# Mutating a nanobody against a Sphingobacterium F5/8 type C domain protein

The target is an F5/8 type C domain-containing protein from an unclassified Sphingobacterium.

Target sequence: MVDFLHSRPIGKFEPNPSRYLILDLGISKDISKLYYLPARWLGYNGVVTKYRILTSIDGKNYKKINEGKWEKNTNLKILDSLSVKARYVKFEILESIDEAIISEIGVGN

Starting nanobody, numbered sequentially along the chain: QVQLQESGGGLVQAGGSLRLSCAASAADFSSYHMGWYRQAPGKERAAAAAAFSNGYTYAADSVKGRFTISRDNAKNTVYLQMNSLKPEDTAVYYCAAVHEDNLDEIYWGQGTQVTVSS

The predicted pose of the binder on its target:
């Protein structure tokens, strides 16, 4: 089951020192997947190419559960090897083409 | 179906300003992401700025701080305020619209020429 929380055009990440967003699932849920959809209509502008995923139960103590790179293209990006129970998912943007833009981001089981 | 009509282009000296407007014929304009692209001679069309349906704005690094996009949902219009213009900003500027639920279908205006003389 995939819970879609929201997508954000990312004016707030540039020149934002935090360069992240947090999904609050409302309660702790089993998470096995994460997806990221770039803003396809802007060419490669905003594509996230390096990321880190952290999770939390309480919204204060975060544990890194994944880190990696994505190709510079506008294809849907899927992580399907996650295994964690959490309420909060923190998506950190380590590298992007220009100011990062996220059309949609979500997690699922 | 969306039709877009740009206006406000022209000839301006370097350091000057122009304001582009784009009127849209859309039943649900507030659900569209709106953008300005530009195509300089001999180059590919590239995104310059966007005003997302949720109110966020984006500007490419090459124009950040100089170009400001805004939108008026009551008038079905998006604007591009271009300040501190440079000769390299010379291009045809295109208004673009894409529905927030269908990011693969882009509607285009016919374009308006901006020429910045040195």
């Amino acid at each position: 089951m995939v819970d879609f929380l929201h997508s954000r055009p990312i004016g707030k990440f540039e020149p934002n020192p935090s360069r992240y967003l947090i999904l609050d699932l409302g309660i702790s849920k089993d998470i096995s997947k994460l997806y990221y959809l770039p803003a396809r209509w802007l060419g490669y502008n905003g594509v996230v190419t390096k990321y880190r995923i952290l999770t939390s139960i309480d919204g204060k103590n975060y544990k890194k559960i994944n880190e990696g790179k994505w190709e510079k293209n506008t294809n849907l990006k899927i992580l399907d090897s996650l295994s964690v129970k959490a309420r909060y998912v923190k998506f950190e943007i380590l590298e992007s083409i220009d100011e990062a833009i996220i059309s949609e981001i979500g997690v699922g089981n | 179906q969306v039709q877009l009509q740009e206006s406000g282009g022209g000839l301006v000296q370097a350091g000057g300003s122009l304001r582009l407007s784009c009127a849209a014929s859309a039943a649900d304009f507030s659900s569209y992401h709106m953008g300005w692209y530009r195509q300089a001679p001999g180059k590919e069309r590239a995104a310059a700025a966007a005003a997302f349906s949720n109110g966020y704005t984006y500007a490419a690094d090459s124009v950040k701080g100089r170009f400001t996009i805004s939108r008026d949902n009551a008038k079905n219009t998006v604007y591009l305020q271009m300040n501190s213009l440079k000769p390299e900003d010379t291009a045809v500027y295109y208004c673009a619209a894409v529905h927030e639920d269908n990011l693969d279908e882009i509607y285009w205006g016919q374009g308006t020429q901006v020429t910045v003389s040195s």

All structures and effects on binding described here are computed predictions, not laboratory measurements.

## Phe52Leu + Val98Ile

Does Phe52Leu + Val98Ile make a better binder, a worse one, or an equivalent one?

A far worse one, by prediction. In the starting design, Phe52 in CDR2 rests against target Pro9, Trp41 and Ile101, while Val98 in CDR3 also meets Trp41. Leucine removes an aromatic face and isoleucine adds bulk beside the same tryptophan. Either could be responsible, and the variant cannot be placed reliably on the target. The starting design remains the running best.

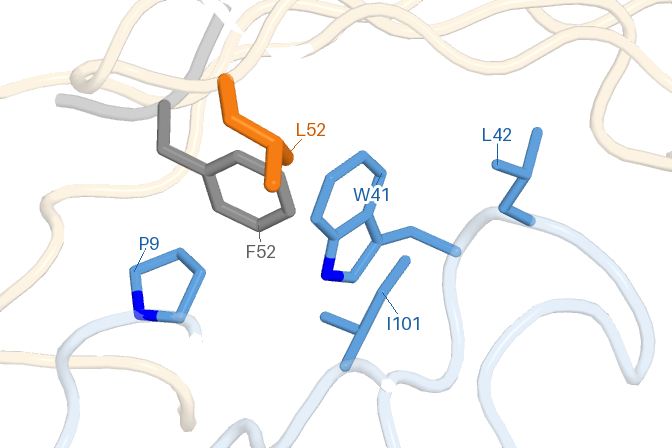
Phe52Leu, with the old side chain in gray, the new one in orange, and target Pro9, Trp41, Leu42 and Ile101 in blue. In every panel, a dashed line is a polar contact in that particular model; a bond that most other predictions lack is treated as absent in the text.

## His33Asn

Does His33Asn strengthen or weaken the complex with the target?

It greatly weakens the predicted complex. His33 in CDR1 lies against target Trp41, and with asparagine there, no dependable binding arrangement emerges. Asparagine can still form hydrogen bonds but is smaller and has no ring, which suggests that polarity alone cannot replace histidine's fit against the tryptophan.

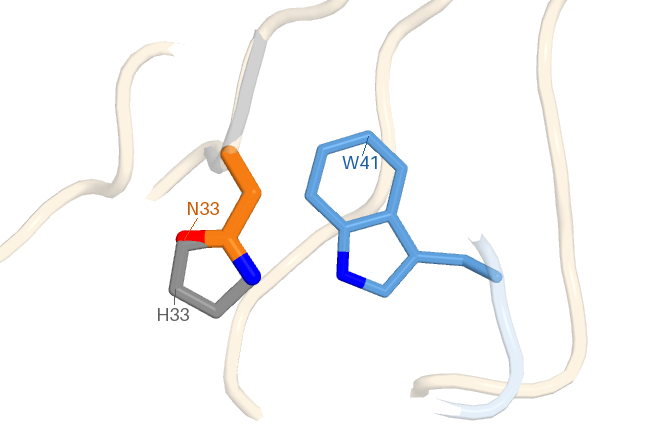
His33Asn beside target Trp41, with the variant laid onto the earlier pose.

## Gly35Arg

If the binder carried Gly35Arg, would its binding get stronger?

No, it is predicted to weaken sharply instead. Gly35 in CDR1 only grazes target Trp41. Arginine puts a long, charged side chain where there was none, plausibly taking space the tryptophan needs, though the modelled complex is too uncertain to show a clash.

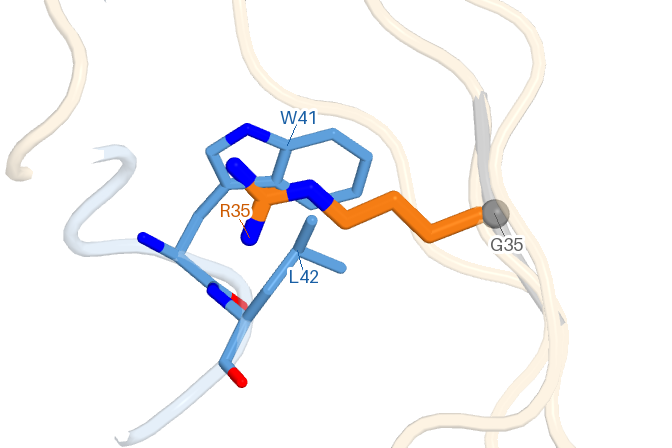
Gly35Arg overlaid on the earlier pose, near target Trp41 and Leu42.

## Tyr56Trp + Tyr58Glu

Is the binder better, worse or equivalent with Tyr56Trp + Tyr58Glu?

Much worse in the prediction, with no trustworthy placement. In the running best's CDR2, Tyr56 touches target Pro9. Tyr58 hydrogen-bonds to target Asn45 and Asp98 and also lies against Glu99 and Ile101. Glutamate would remove that ring and bring negative charge near two target acids. Repulsion is a reasonable inference, but the pair leaves each mutation's share unknown.

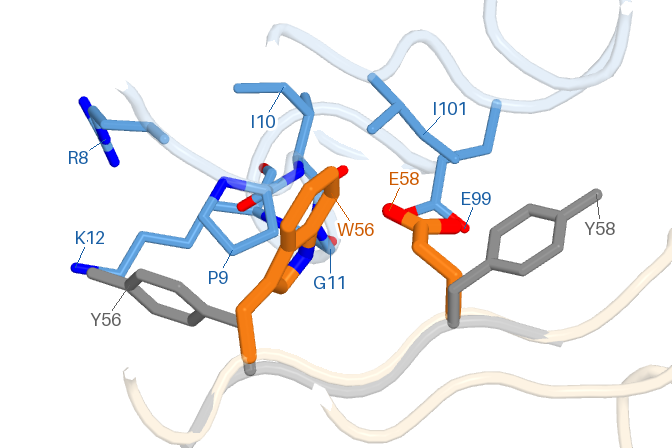
Tyr56Trp + Tyr58Glu overlaid on the earlier pose, with target residues including Pro9, Glu99 and Ile101.

## Tyr56Trp + Asp104Asn

Does Tyr56Trp + Asp104Asn tighten or loosen the complex?

It is predicted to loosen it. Binder Tyr56 contacts target Pro9, and Asp104 in CDR3 forms a salt bridge with target Arg40. Asparagine keeps roughly the same shape but lacks the charge for that bridge. This may explain the decline, although the variant's contacts are uncertain and the tryptophan's effect is not separated out.

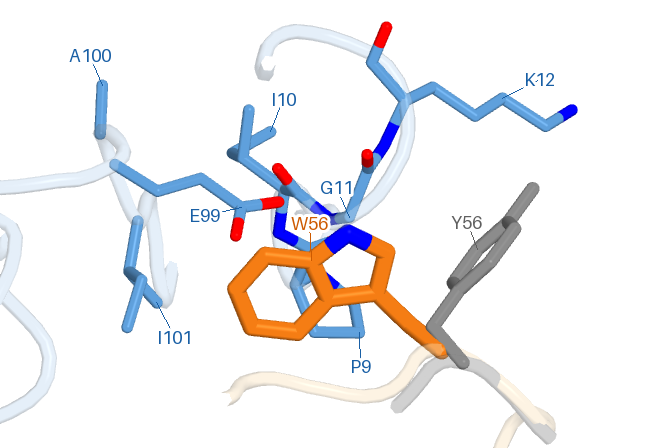
Tyr56Trp overlaid on the earlier pose, with target residues including Pro9, Gly11 and Glu99.

## Leu103Glu

Would the binder hold the target more strongly with Leu103Glu?

Yes, predicted binding gets stronger. Leu103 in CDR3 makes only glancing contact with target Trp41 and Ser103. Glutamate settles against Trp41 and hydrogen-bonds to both the backbone of target Arg40 and target Ser103. This spot appears to offer polar partners that leucine's hydrocarbon cannot use. Leu103Glu is carried forward into the running best.

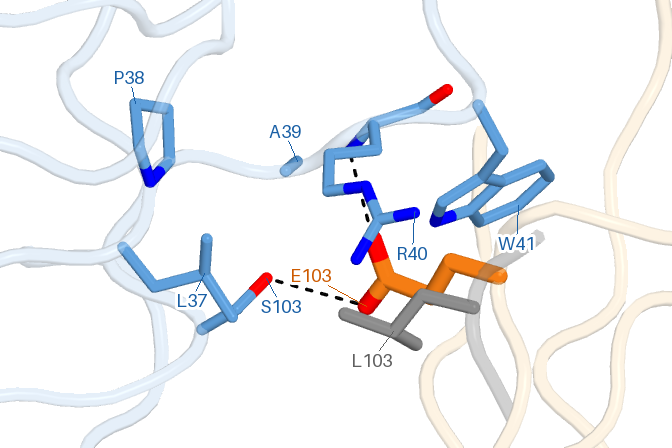
Leu103Glu among target residues including Arg40, Trp41 and Ser103.

## Gly35Ser + Tyr56Trp + Tyr58His + Ile106Gln

How does Gly35Ser + Tyr56Trp + Tyr58His + Ile106Gln compare: better, worse or equivalent?

It gives a better predicted binder, and all four mutations join the running best. Binder Ser35 lightly brushes target Leu42 as well as Trp41. Tyr56, which by now touches target Gly11 and hydrogen-bonds to Glu99, gives way to a tryptophan lying against target Arg8 and Pro9. His58 keeps the hydrogen bond to target Asn45 and the contact with Ile101, but touches Asp98 without bonding to it.

In CDR3, Gln106 preserves isoleucine's contact with target Trp41 and adds a hydrogen bond to its backbone, something a hydrocarbon side chain cannot do. In the framework, Ala47 gains a backbone hydrogen bond to target Asn45, while Tyr37 stops packing against Trp41. No single mutation can be credited from this trial.

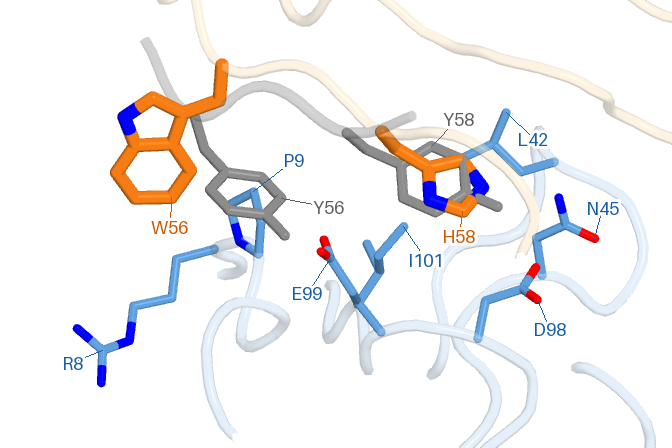
Tyr56Trp + Tyr58His with target residues including Arg8, Pro9, Asn45 and Asp98.

## Ala50Val + Trp56Phe + Glu103Arg + Gln106Leu

Is the complex strengthened or weakened by Ala50Val + Trp56Phe + Glu103Arg + Gln106Leu?

It is severely weakened in the model, leaving no credible pose. Valine adds bulk where Ala50 in CDR2 meets target Trp41 and Leu42, and phenylalanine shrinks the ring facing target Arg8 and Pro9. Arginine reverses the charge of the residue bonded to target Ser103, while leucine cannot make glutamine's bond to the Trp41 backbone. Any of these could contribute.

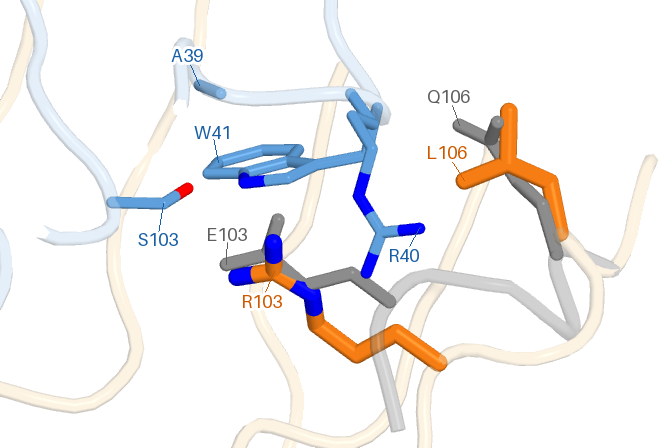
Glu103Arg + Gln106Leu overlaid on the earlier pose, near target Ala39, Arg40, Trp41 and Ser103.

## Val98Asn + Asp104Trp

If the binder carried Val98Asn + Asp104Trp, would it bind more tightly?

No, it is expected to bind far more weakly. Binder Val98 offers target Trp41 a nonpolar surface, and Asp104 pairs with target Arg40. The mutations make the first polar and the second bulky and neutral. Both interactions may suffer, but no reliable structure shows which matters more.

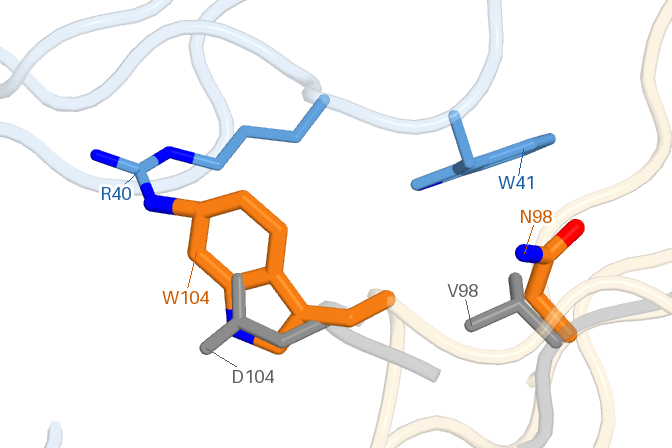
Val98Asn + Asp104Trp beside target Arg40 and Trp41.

## His58Tyr

Does His58Tyr leave the binder better, worse or about the same?

Worse, according to the prediction. Restoring tyrosine keeps histidine's contacts with target Asn45, Asp98 and Ile101, and adds a hydrogen bond to Asp98 and contact with Leu42. Binder Ser35 also gains packing against target Trp41. These added contacts do not explain the decline, but the single mutation shows that the model prefers histidine in this background, so His58 stays.

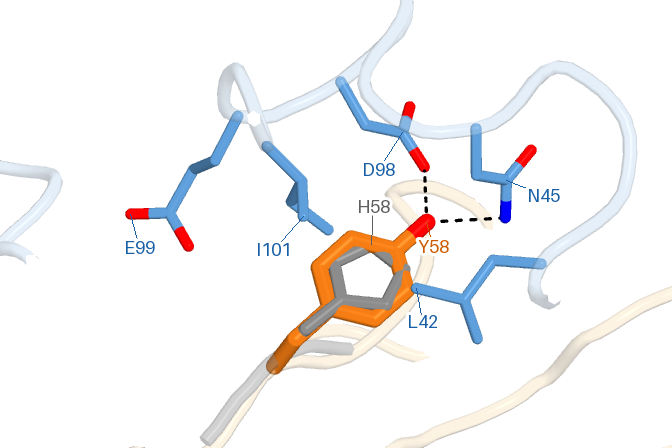
His58Tyr near target Leu42, Asn45, Asp98 and Ile101, with the old binder laid onto the new pose.

## Ala50Val + Trp56Asn + Val98Ile + Asp104Tyr

Does Ala50Val + Trp56Asn + Val98Ile + Asp104Tyr strengthen or weaken binding?

It weakens predicted binding by a wide margin, and the new contacts cannot be assigned. Binder positions 50 and 98 both grow beside target Trp41, position 56 loses the broad ring facing target Arg8 and Pro9, and position 104 loses the charge that pairs with target Arg40. Crowding and lost contacts are both plausible causes.

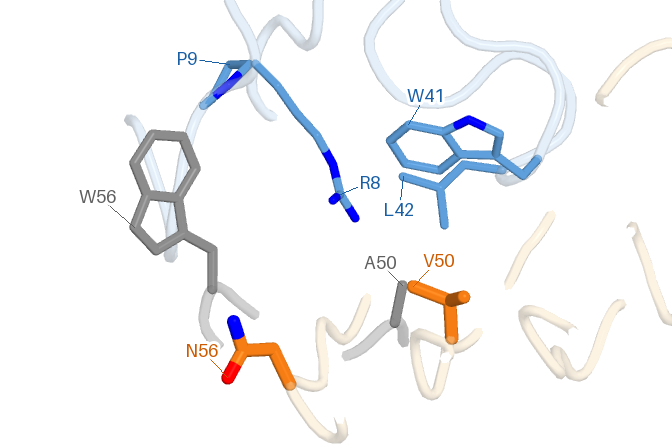
Ala50Val + Trp56Asn with target Arg8, Pro9, Trp41 and Leu42.

## Ala50Val + Phe52Leu + Glu103Met + Asp104Arg

Would Ala50Val + Phe52Leu + Glu103Met + Asp104Arg give the binder a stronger hold?

No, the computed hold is much weaker, with no settled geometry. Binder Ala50 and Phe52 both adjoin target Trp41, so their replacements reshape its surroundings. Methionine is a poor substitute for glutamate as a hydrogen-bond partner of target Ser103, and Arg104 would face target Arg40 with a like charge. The individual costs cannot be separated.

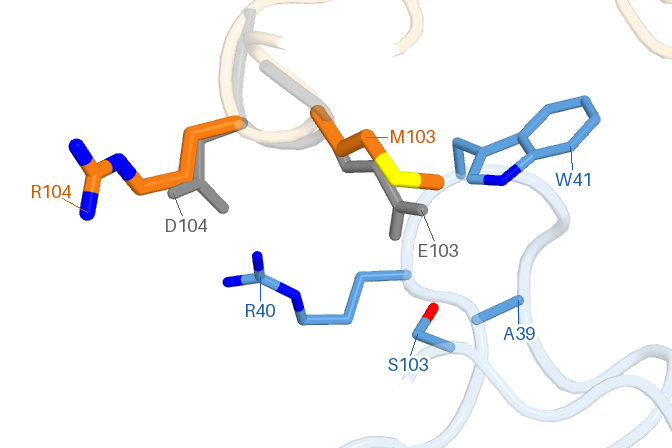
Glu103Met + Asp104Arg overlaid on the earlier pose, near target Arg40, Trp41 and Ser103.

## His33Ile + Ala50Ser + Phe52Leu + Thr57Ser

Is His33Ile + Ala50Ser + Phe52Leu + Thr57Ser a better, worse or equivalent design?

It is modelled as a far worse binder, without a convincing bound position. Thr57 in CDR2 has no consistent target contact, but the other three residues all touch target Trp41. Removing two rings and adding a hydroxyl around that tryptophan may spoil its fit, though no one mutation is isolated.

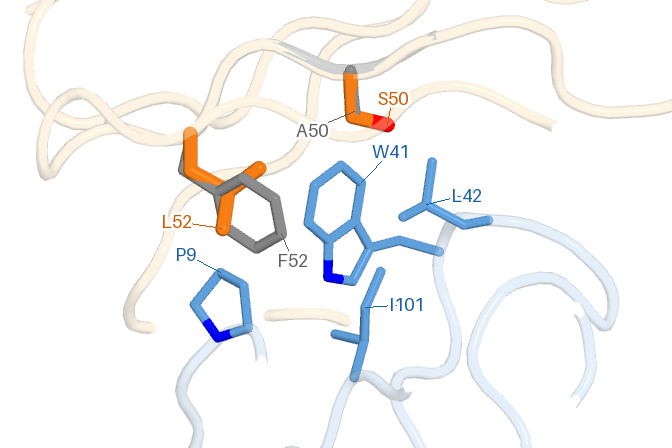
Ala50Ser + Phe52Leu overlaid on the earlier pose, with target Pro9, Trp41, Leu42 and Ile101.

## Phe52Trp + Val98Ala

Does Phe52Trp + Val98Ala make the complex stronger or weaker?

Stronger, the model predicts, and both mutations enter the running best. Binder Trp52 retains contact with target Trp41 and Ile101 and exchanges Pro9 for Leu42. The smaller Ala98 still reaches Trp41, and binder Ser35 now packs against it too.

The gain comes despite two lost hydrogen bonds, from binder Glu103 to target Ser103 and from binder Gln106 to the Trp41 backbone. A larger ring at one position and a smaller side chain at the other may seat the target's tryptophan better, but neither mutation is tested alone.

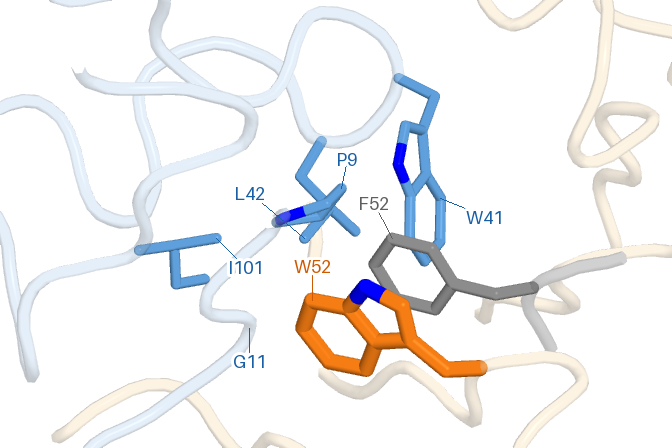
Phe52Trp with target Pro9, Gly11, Trp41, Leu42 and Ile101.

## Ala50Val

If the running best carried Ala50Val alone, would binding get stronger?

No, predicted binding falls steeply and the pose becomes unreliable. Binder Ala50 sets a single methyl group against target Trp41 and Leu42, and branched valine probably does not fit there. The same problem may have contributed to the earlier combinations containing this mutation.

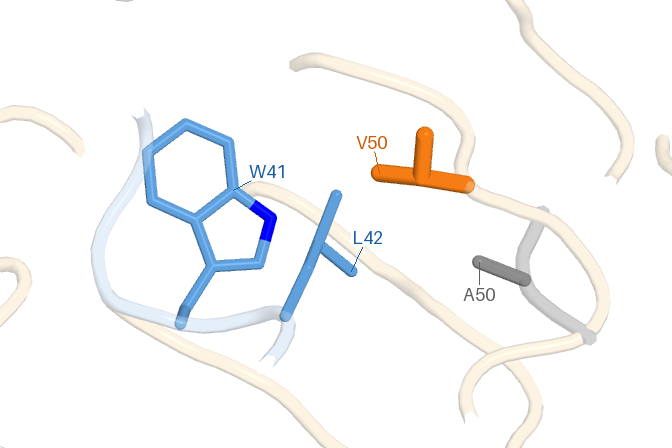
Ala50Val beside target Trp41 and Leu42.

## His33Tyr

Does His33Tyr yield a better binder, a worse one, or an equivalent one?

A much worse predicted binder, whose contacts cannot be trusted. Tyrosine keeps an aromatic ring where binder His33 meets target Trp41, but it is longer and bulkier. Since the smaller asparagine also does badly on its own, this position seems to depend on histidine's particular size and polarity.

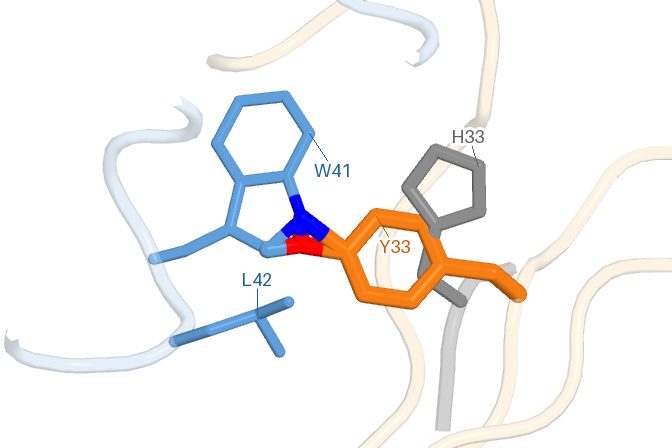
His33Tyr beside target Trp41 and Leu42.

## Asp104Lys

Does Asp104Lys strengthen or weaken the complex?

It weakens the modelled complex and is not kept. The salt bridge from binder Asp104 to target Arg40 disappears, and lysine only skims Arg40 and Trp41. Binder Ala98 also loses its contact with Trp41. A preference for negative charge opposite the arginine would fit this result and the earlier combinations with asparagine, tryptophan, tyrosine or arginine here.

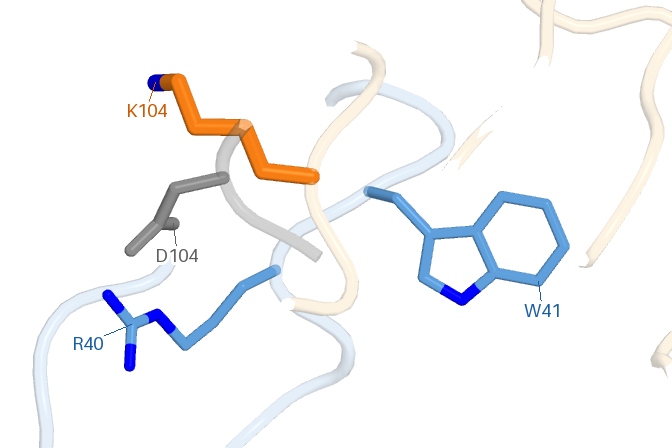
Asp104Lys near target Arg40 and Trp41, with the old binder laid onto the new pose.

## The resulting design

Which design is best overall?

It carries Gly35Ser + Phe52Trp + Tyr56Trp + Tyr58His + Val98Ala + Leu103Glu + Ile106Gln. Its predicted binding is far better than the starting nanobody's, with moderate confidence in the interface.

Final sequence: QVQLQESGGGLVQAGGSLRLSCAASAADFSSYHMSWYRQAPGKERAAAAAAWSNGWTHAADSVKGRFTISRDNAKNTVYLQMNSLKPEDTAVYYCAAAHEDNEDEQYWGQGTQVTVSS

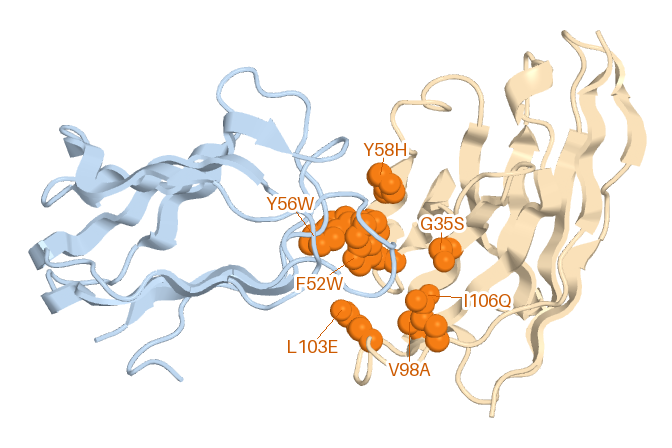
The whole final complex, with the target in pale blue, the binder in pale orange and side chains that differ from the start as orange spheres.

## What does this target want from a binder?

The predictions favor a close fit around target Trp41 and Leu42. On the binder, that means histidine at 33, alanine at 50, a small residue such as serine at 35, and tryptophan at 52 paired with alanine at 98. Glu103, which improves on leucine by itself, and Gln106 also rest against Trp41. Framework Tyr37 hydrogen-bonds to this target loop's backbone, and Ala47 touches Leu42.

Around that core, the favored design has Asp104 opposite target Arg40, His58 bonded to target Asn45, and Trp56 against target Pro9 and Gly11. Framework Asp61 makes a backbone hydrogen bond with target Asp98 despite their like charges, and Lys64 forms a salt bridge with target Glu99. No trial tests the framework positions.

The predictions argue most directly against Gly35Arg, Ala50Val, replacing His33, reversing the charge at 104 and restoring Tyr58. Leucine at 52, glutamate at 58 and isoleucine or asparagine at 98 are suspect only from combinations. Extra hydrogen bonds alone do not reliably signal stronger predicted binding to this target.